# Minibinder variants against a Corynebacterium carboxyltransferase domain-containing protein

Target sequence: MLKVLETGPQATFQDLGRAGYSGLGVSPSGAFDRGAARRANRMLGNDENSAVIEILFGGFEVVAEKPVRIVFTGTDADVFVDKRCMRTNTVLDIQKGQTVRLEIGTGLRAYLGISGGFAVEPVLGSVATDTLSGIGPDPITSGTSLPTNAKNPTVELPRIKHLPTQFVPKSHEVLDIVLGPRQDWFAETAELFNQTFQISSDSDRIGVNLIASRPLQRAYDGELASEGAMRGALQIPPSGHPAAFGADHPITGGYPVIGVLTSESVDKMAQLSPGTIVTFRAANCTN

Starting binder: SEDENKKLKRHLRRMFLDADKSLEEDKEEAEELDIKELKELIEAYKKMIKKIKELMAAFKNISEEDKKKGNELIEKIKQAKKQAKEILKKKQ

A model of the two together, with the target as the first chain:
Amino acid sequence: MLKVLETGPQATFQDLGRAGYSGLGVSPSGAFDRGAARRANRMLGNDENSAVIEILFGGFEVVAEKPVRIVFTGTDADVFVDKRCMRTNTVLDIQKGQTVRLEIGTGLRAYLGISGGFAVEPVLGSVATDTLSGIGPDPITSGTSLPTNAKNPTVELPRIKHLPTQFVPKSHEVLDIVLGPRQDWFAETAELFNQTFQISSDSDRIGVNLIASRPLQRAYDGELASEGAMRGALQIPPSGHPAAFGADHPITGGYPVIGVLTSESVDKMAQLSPGTIVTFRAANCTN
Amino acid sequence: SEDENKKLKRHLRRMFLDADKSLEEDKEEAEELDIKELKELIEAYKKMIKKIKELMAAFKNISEEDKKKGNELIEKIKQAKKQAKEILKKKQ
Repeated sequence: MLKVLETGPQATFQDLGRAGYSGLGVSPSGAFDRGAARRANRMLGNDENSAVIEILFGGFEVVAEKPVRIVFTGTDADVFVDKRCMRTNTVLDIQKGQTVRLEIGTGLRAYLGISGGFAVEPVLGSVATDTLSGIGPDPITSGTSLPTNAKNPTVELPRIKHLPTQFVPKSHEVLDIVLGPRQDWFAETAELFNQTFQISSDSDRIGVNLIASRPLQRAYDGELASEGAMRGALQIPPSGHPAAFGADHPITGGYPVIGVLTSESVDKMAQLSPGTIVTFRAANCTN
Repeated sequence: SEDENKKLKRHLRRMFLDADKSLEEDKEEAEELDIKELKELIEAYKKMIKKIKELMAAFKNISEEDKKKGNELIEKIKQAKKQAKEILKKKQ
């Protein structure tokens, strides 16, 4: 059992999402940085879809109510076990009564895994918190005891003790995108690739907003009929400033989609802070 | 504050874009669900309605157009919930 002392700005239970219910009006949600969530579970020998905690920034602090084995993935940051400075991407054996504090790191999000997984009751097959719809568990608050399926840590060393950080954001990043389905709604799709964009401060799990150096021009006026939304879809509102759908995207969108980010680029995007400069690169289209 | 209202307006518009005709397809898919899934779906719809109402209430000076769209979305979800409840009753 872990007792939460501090959450930082946002901490939610996540897994790989709530697939199969979009026809019923329920979006998948799930970890924003799926690669980091999968890594946390792999390092602990859990099923890859086991519950993790997605932590925005840092300042997340817990006390262990029993011996546990944990890891933080995603951001590259200090992790304090009592006063001892450890790192993210390192499997940690925590004794009863020890505190664990994640500091703010180089990336935007961290993923806390625990050996055996968190014991969270799924809703429609998933433990994910959808911050847009409110489906799933409420966001984690201070004073909450986190139920775990963890057994006492074994005396055996973990197979993988430490891995290098998956992605350390730079001030300029490239995101790979596959064009379509509505690229015909835009006068010059080349303008997506011939300029820079800046990550806006009003981004969240629902979407990442980008400020174009030169706003993208639409070839048509009017409203698009509702279309299915997907994570990583890059919508262009009338302003010409793109918005990429995140993990908690809506079921449908009403703005034309110029392209869809690759899964790896969505994972990267989950780690990018406001002010980061982004350029897009066309990904190969395979039929 | 103005920043909070801007963020709330963005969230409301994103949820309003969820309004569509998929609710007619919901009946066919809902009939394939087991009792546990139906109960969870009904609860999910309740949470969605609550969230839309909370966002609308937090939005200072919400436009009449946005208010109408939010209420229309709430009504569509209420209809989907009612259908799910009827299907659940038949399976019990």

All structures and binding changes here are computed predictions, not measurements.

## Lysine 51 to glycine

Does this swap in the binder's third helix loosen its hold?

Result: Yes, the predicted hold is far weaker. Lys51 rests against the target's Ser133, whereas Gly51 only grazes the target's Leu24 and Leu124 in a different pose. Glycine may both remove useful packing and destabilize the helix. The start remains the working design.

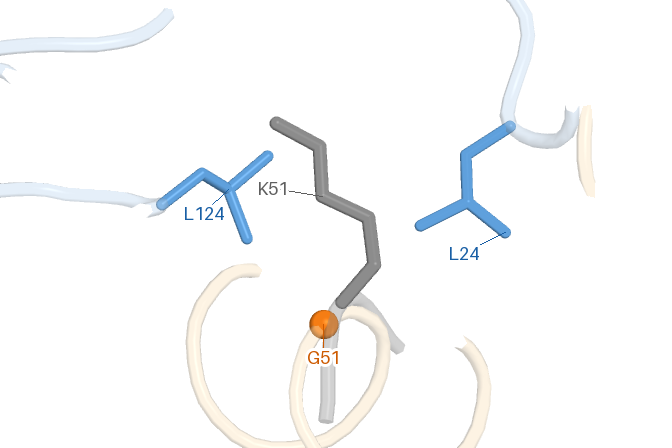
Lysine 51 to glycine, with the old binder overlaid on the new pose: old side chain gray, new residue orange, target Leu24 and Leu124 blue. In every panel, a dashed line is a polar contact in that particular model; some don't hold up in repeat predictions, and the text doesn't count them.

## Serine 22 to proline

Does this mutant lose affinity?

Result: No, it gains predicted affinity and becomes the working design. Neither loop residue touches the target steadily, and binder His11 loses its contacts with target Asp204 and Ile206. The contacts do not explain the gain; perhaps proline stiffens the loop.

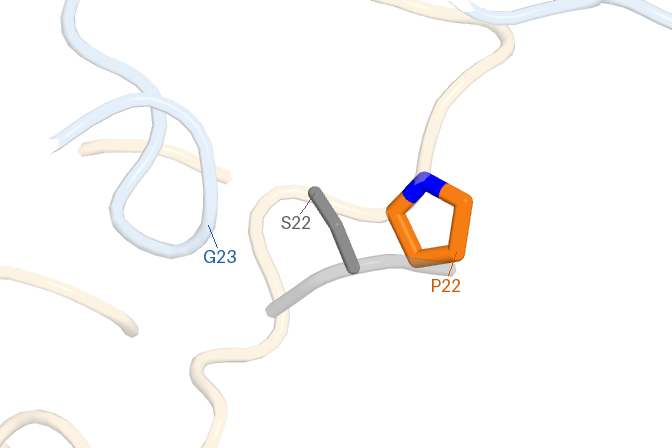
Serine 22 to proline, near target Gly23.

## Leucine 17 to serine and lysine 21 to serine

Would you expect this pair to improve, impair or maintain binding?

Result: It is expected to maintain binding, and is not kept. Ser17 gives up leucine's packing against target Pro250 but hydrogen-bonds with Ser226 and Thr252, which may compensate. Binder position 21 only skims the target either way.

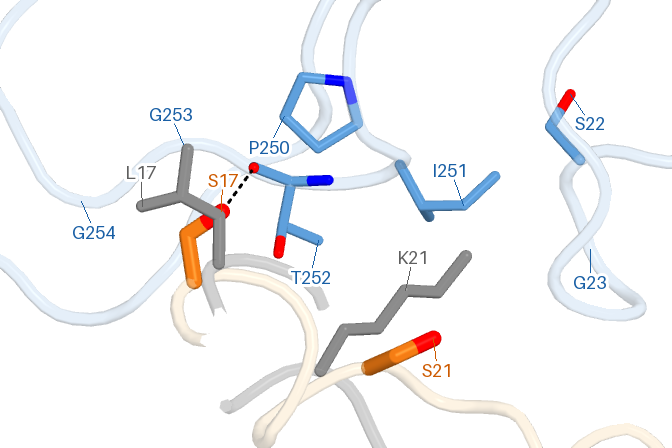
Leucine 17 and lysine 21, each to serine, near target Gly23, Pro250 and Thr252.

## Arginine 14 to valine and glutamate 40 to phenylalanine

Do these swaps improve binding?

Result: No, modelled binding is far worse, and both are dropped. Val14 trades arginine's salt bridge to target Asp204 for packing against Leu132 and Pro250. Phe40 still touches target Leu124 but cannot make glutamate's hydrogen bond to its backbone. That loss may matter, though neither swap is tested alone.

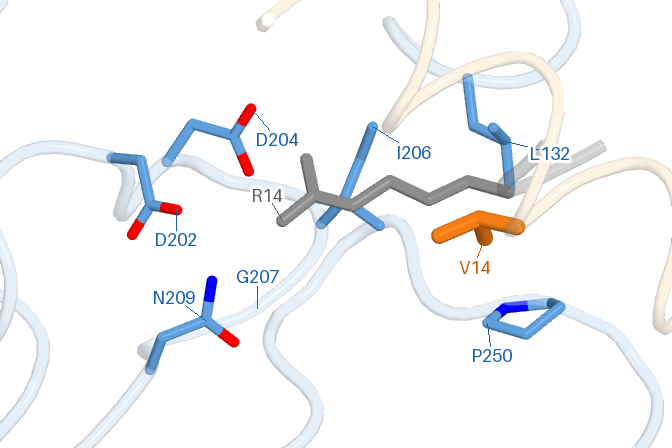
Arginine 14 to valine, near target Leu132, Asp204 and Pro250.

## Aspartate 18 to glycine and lysine 51 to alanine

Is this mutant predicted to bind more strongly or more weakly?

Result: Neither; predicted binding is about the same, and the working design stands. Gly18 loses aspartate's hydrogen bonds to the target backbone at Ile251 and Thr252, while binder Lys36 gains a salt bridge to target Glu121. Ala51 still meets target Ser133, suggesting that a small, helix-friendly residue suffices where glycine does not.

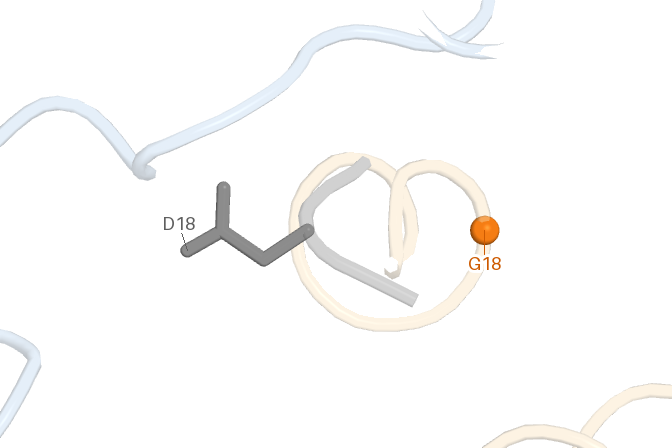
Aspartate 18 to glycine, with the old binder overlaid on the new pose and no target residue close enough to draw.

## Aspartate 18 to glutamine

Can you tell me whether this swap improves affinity?

Result: Yes, predicted affinity improves, and Gln18 is carried forward. It stays against target Ile251 but loses aspartate's Pro250 contact and hydrogen bonds to the backbone. Fewer contacts hardly explain a gain, though a neutral amide may cost less to bury than a charge.

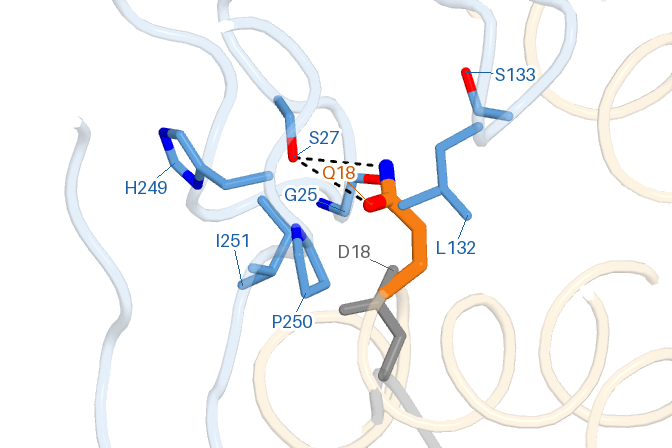
Aspartate 18 to glutamine, near target Ser27, Pro250 and Ile251.

## Arginine 14 to asparagine and phenylalanine 59 to isoleucine

Do these swaps reduce the binder's hold?

Result: No, the modelled hold becomes firmer, and both are kept. Asn14 only brushes the target, so arginine's salt bridge to Asp204 appears dispensable. Position 59 makes no lasting contact before or after. Binder His11, Gln18 and Pro22 gain packing against target Ile206, Leu132 and Thr252, respectively, but neither swap can be credited alone.

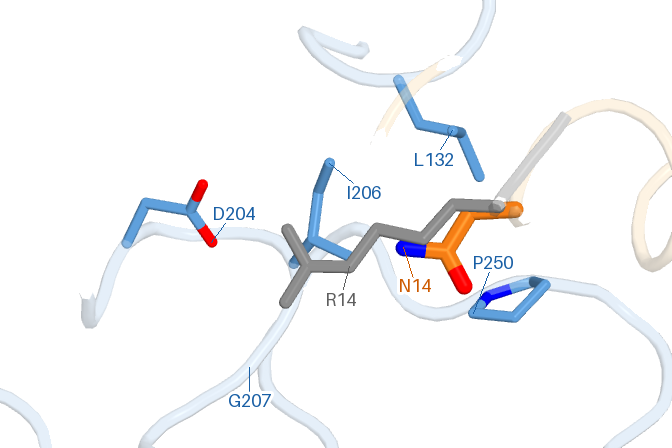
Arginine 14 to asparagine, near target Leu132, Asp204 and Ile206.

## Leucine 17 to phenylalanine, glutamate 37 to arginine and glutamate 75 to lysine

Does this mutant lose affinity?

Result: No, computed affinity is preserved, and the working design is unchanged. Phe17 spreads onto target Thr252 and Gly254 while keeping leucine's backbone hydrogen bonds. Arg37, like glutamate, hydrogen-bonds to target Tyr21, and binder position 75 stays off the interface.

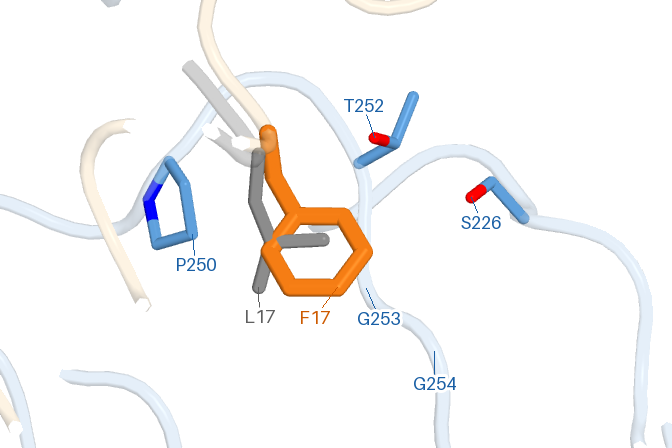
Leucine 17 to phenylalanine, near target Pro250, Thr252 and Gly254.

## Glutamate 40 to lysine and leucine 41 to phenylalanine

What is your estimate: is binding improved, impaired or maintained?

Result: It is predicted to be greatly impaired, so neither swap stays. Lys40 loses glutamate's packing and its hydrogen bond to the backbone of target Leu124. Phe41 keeps leucine's contacts and adds target Tyr21, while binder Leu17 and Pro22 lose contacts with target Thr252. The lost bond at 40 or the added bulk at 41 could be responsible.

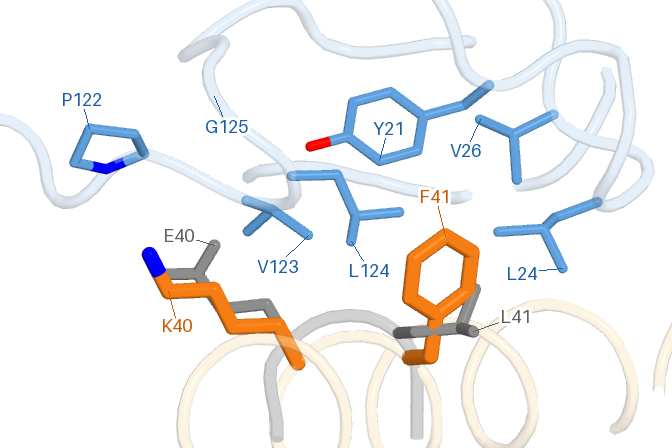
Glutamate 40 to lysine and leucine 41 to phenylalanine, near target Tyr21, Leu24 and Leu124.

## Arginine 10 to glutamate

Does this charge reversal improve binding?

Result: No, it is predicted to be roughly neutral, and is left behind. A salt bridge with target Asp202 gives way to neighbouring negative charges. A new bridge from binder Lys7 to target Asp204 may offset the cost.

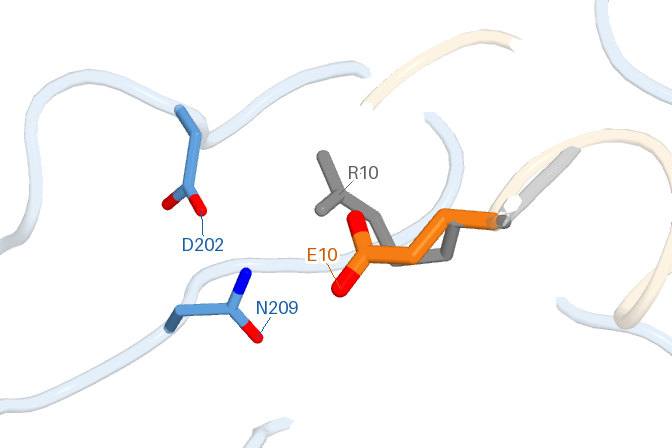
Arginine 10 to glutamate, near target Asp202 and Asn209.

## Alanine 19 to phenylalanine, aspartate 20 to proline and aspartate 26 to isoleucine

Is this trio predicted to strengthen or weaken binding?

Result: It is predicted to strengthen it, and joins the working design. None of the old residues touches the target steadily. Now Phe19 lies against target Gly25, Pro20 takes over binder Pro22's packing against target Ile251 and Thr252, and Ile26 makes only glancing contact. A more hydrophobic loop may suit this uncharged surface, though the individual contributions are unknown.

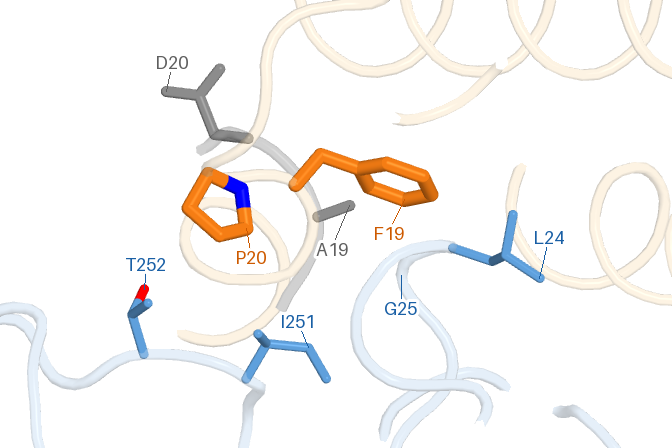
Alanine 19 to phenylalanine and aspartate 20 to proline, near target Gly25, Ile251 and Thr252, with the old binder overlaid on the new pose.

## Asparagine 14 to histidine, glutamate 37 to glutamine and glutamate 40 to glutamine

Could you say whether these swaps raise affinity?

Result: They do not; predicted affinity is steady, and none is kept. His14 packs against target Ile206 and Pro250, which asparagine scarcely reaches. The glutamines preserve the hydrogen bonds to target Tyr21 and the Leu124 backbone, suggesting that negative charge is unnecessary here.

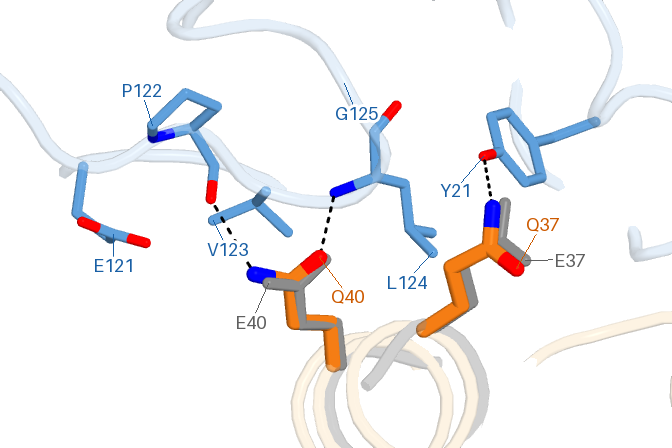
Glutamates 37 and 40, each to glutamine, near target Tyr21, Pro122 and Leu124.

## Lysine 47 to histidine

Does this swap weaken the hold on the target?

Result: No, the predicted hold is essentially unaffected, and Lys47 stays. Lysine touches target Gly134, hydrogen-bonds to the Gly136 backbone and forms a salt bridge with Asp138, whereas histidine hardly reaches the surface. Competition from water may make those bonds worth little.

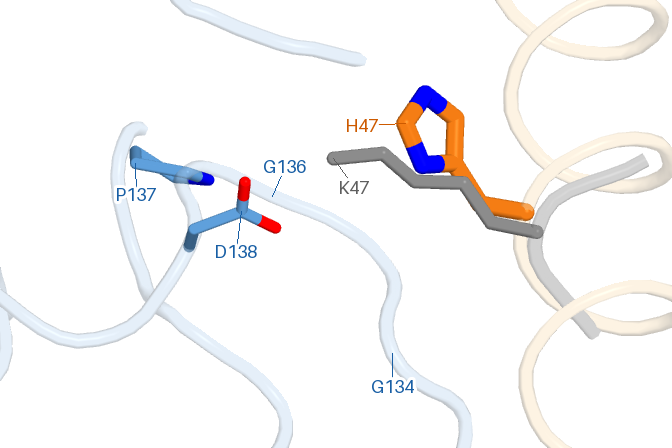
Lysine 47 to histidine, near target Gly134, Gly136 and Asp138.

## Lysine 47 to aspartate

Does this mutant lose affinity?

Result: No, modelled affinity is preserved, and the working design stands. Aspartate gives up the same contacts as histidine, while binder Phe19 and Leu41 gain packing against target Leu24 and Leu124, respectively. Position 47 appears tolerant.

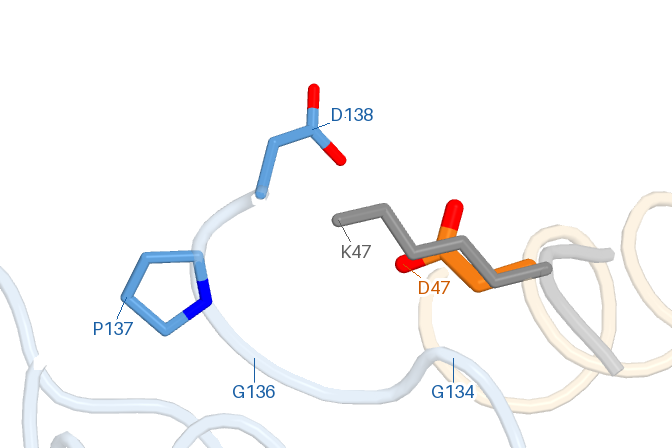
Lysine 47 to aspartate, near target Gly134, Gly136 and Asp138.

## What does this target want from a binder?

The overall best design carries arginine 14 to asparagine, aspartate 18 to glutamine, alanine 19 to phenylalanine, aspartate 20 to proline, serine 22 to proline, aspartate 26 to isoleucine and phenylalanine 59 to isoleucine. Its predicted binding is far better than the start's, with a confidently modelled interface.

Final binder: SEDENKKLKRHLRNMFLQFPKPLEEIKEEAEELDIKELKELIEAYKKMIKKIKELMAAIKNISEEDKKKGNELIEKIKQAKKQAKEILKKKQ

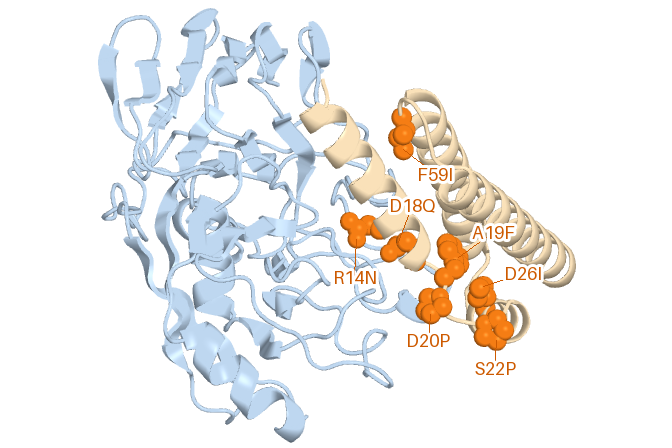
The final complex, with the target pale blue, the binder pale orange and side chains that differ from the start as orange spheres.

The predictions favor a less acidic, probably stiffer loop after the binder's first helix. Leu17 and Pro20 cover the target's Pro250–Thr252 stretch, with position 17's backbone hydrogen-bonding to Thr252 for every side chain tried. Neutral Gln18 hydrogen-bonds to target Gly25, Ser27 and Ile251, and aromatic Phe19 rests on Gly25.

The models also retain hydrophobic binder residues: Met15, Ala44 and Met48 along the target's Leu132–Ile135 stretch, none of them varied, and Leu41 against target Leu24. They favor a hydrogen-bonding side chain at binder position 37 for target Tyr21, and glutamate or glutamine at 40 for the target's Leu124 backbone.

Salt bridges from binder positions 10, 14 and 47 appear optional. The predictions argue against glycine at 51, valine 14 paired with phenylalanine 40, and lysine 40 paired with phenylalanine 41.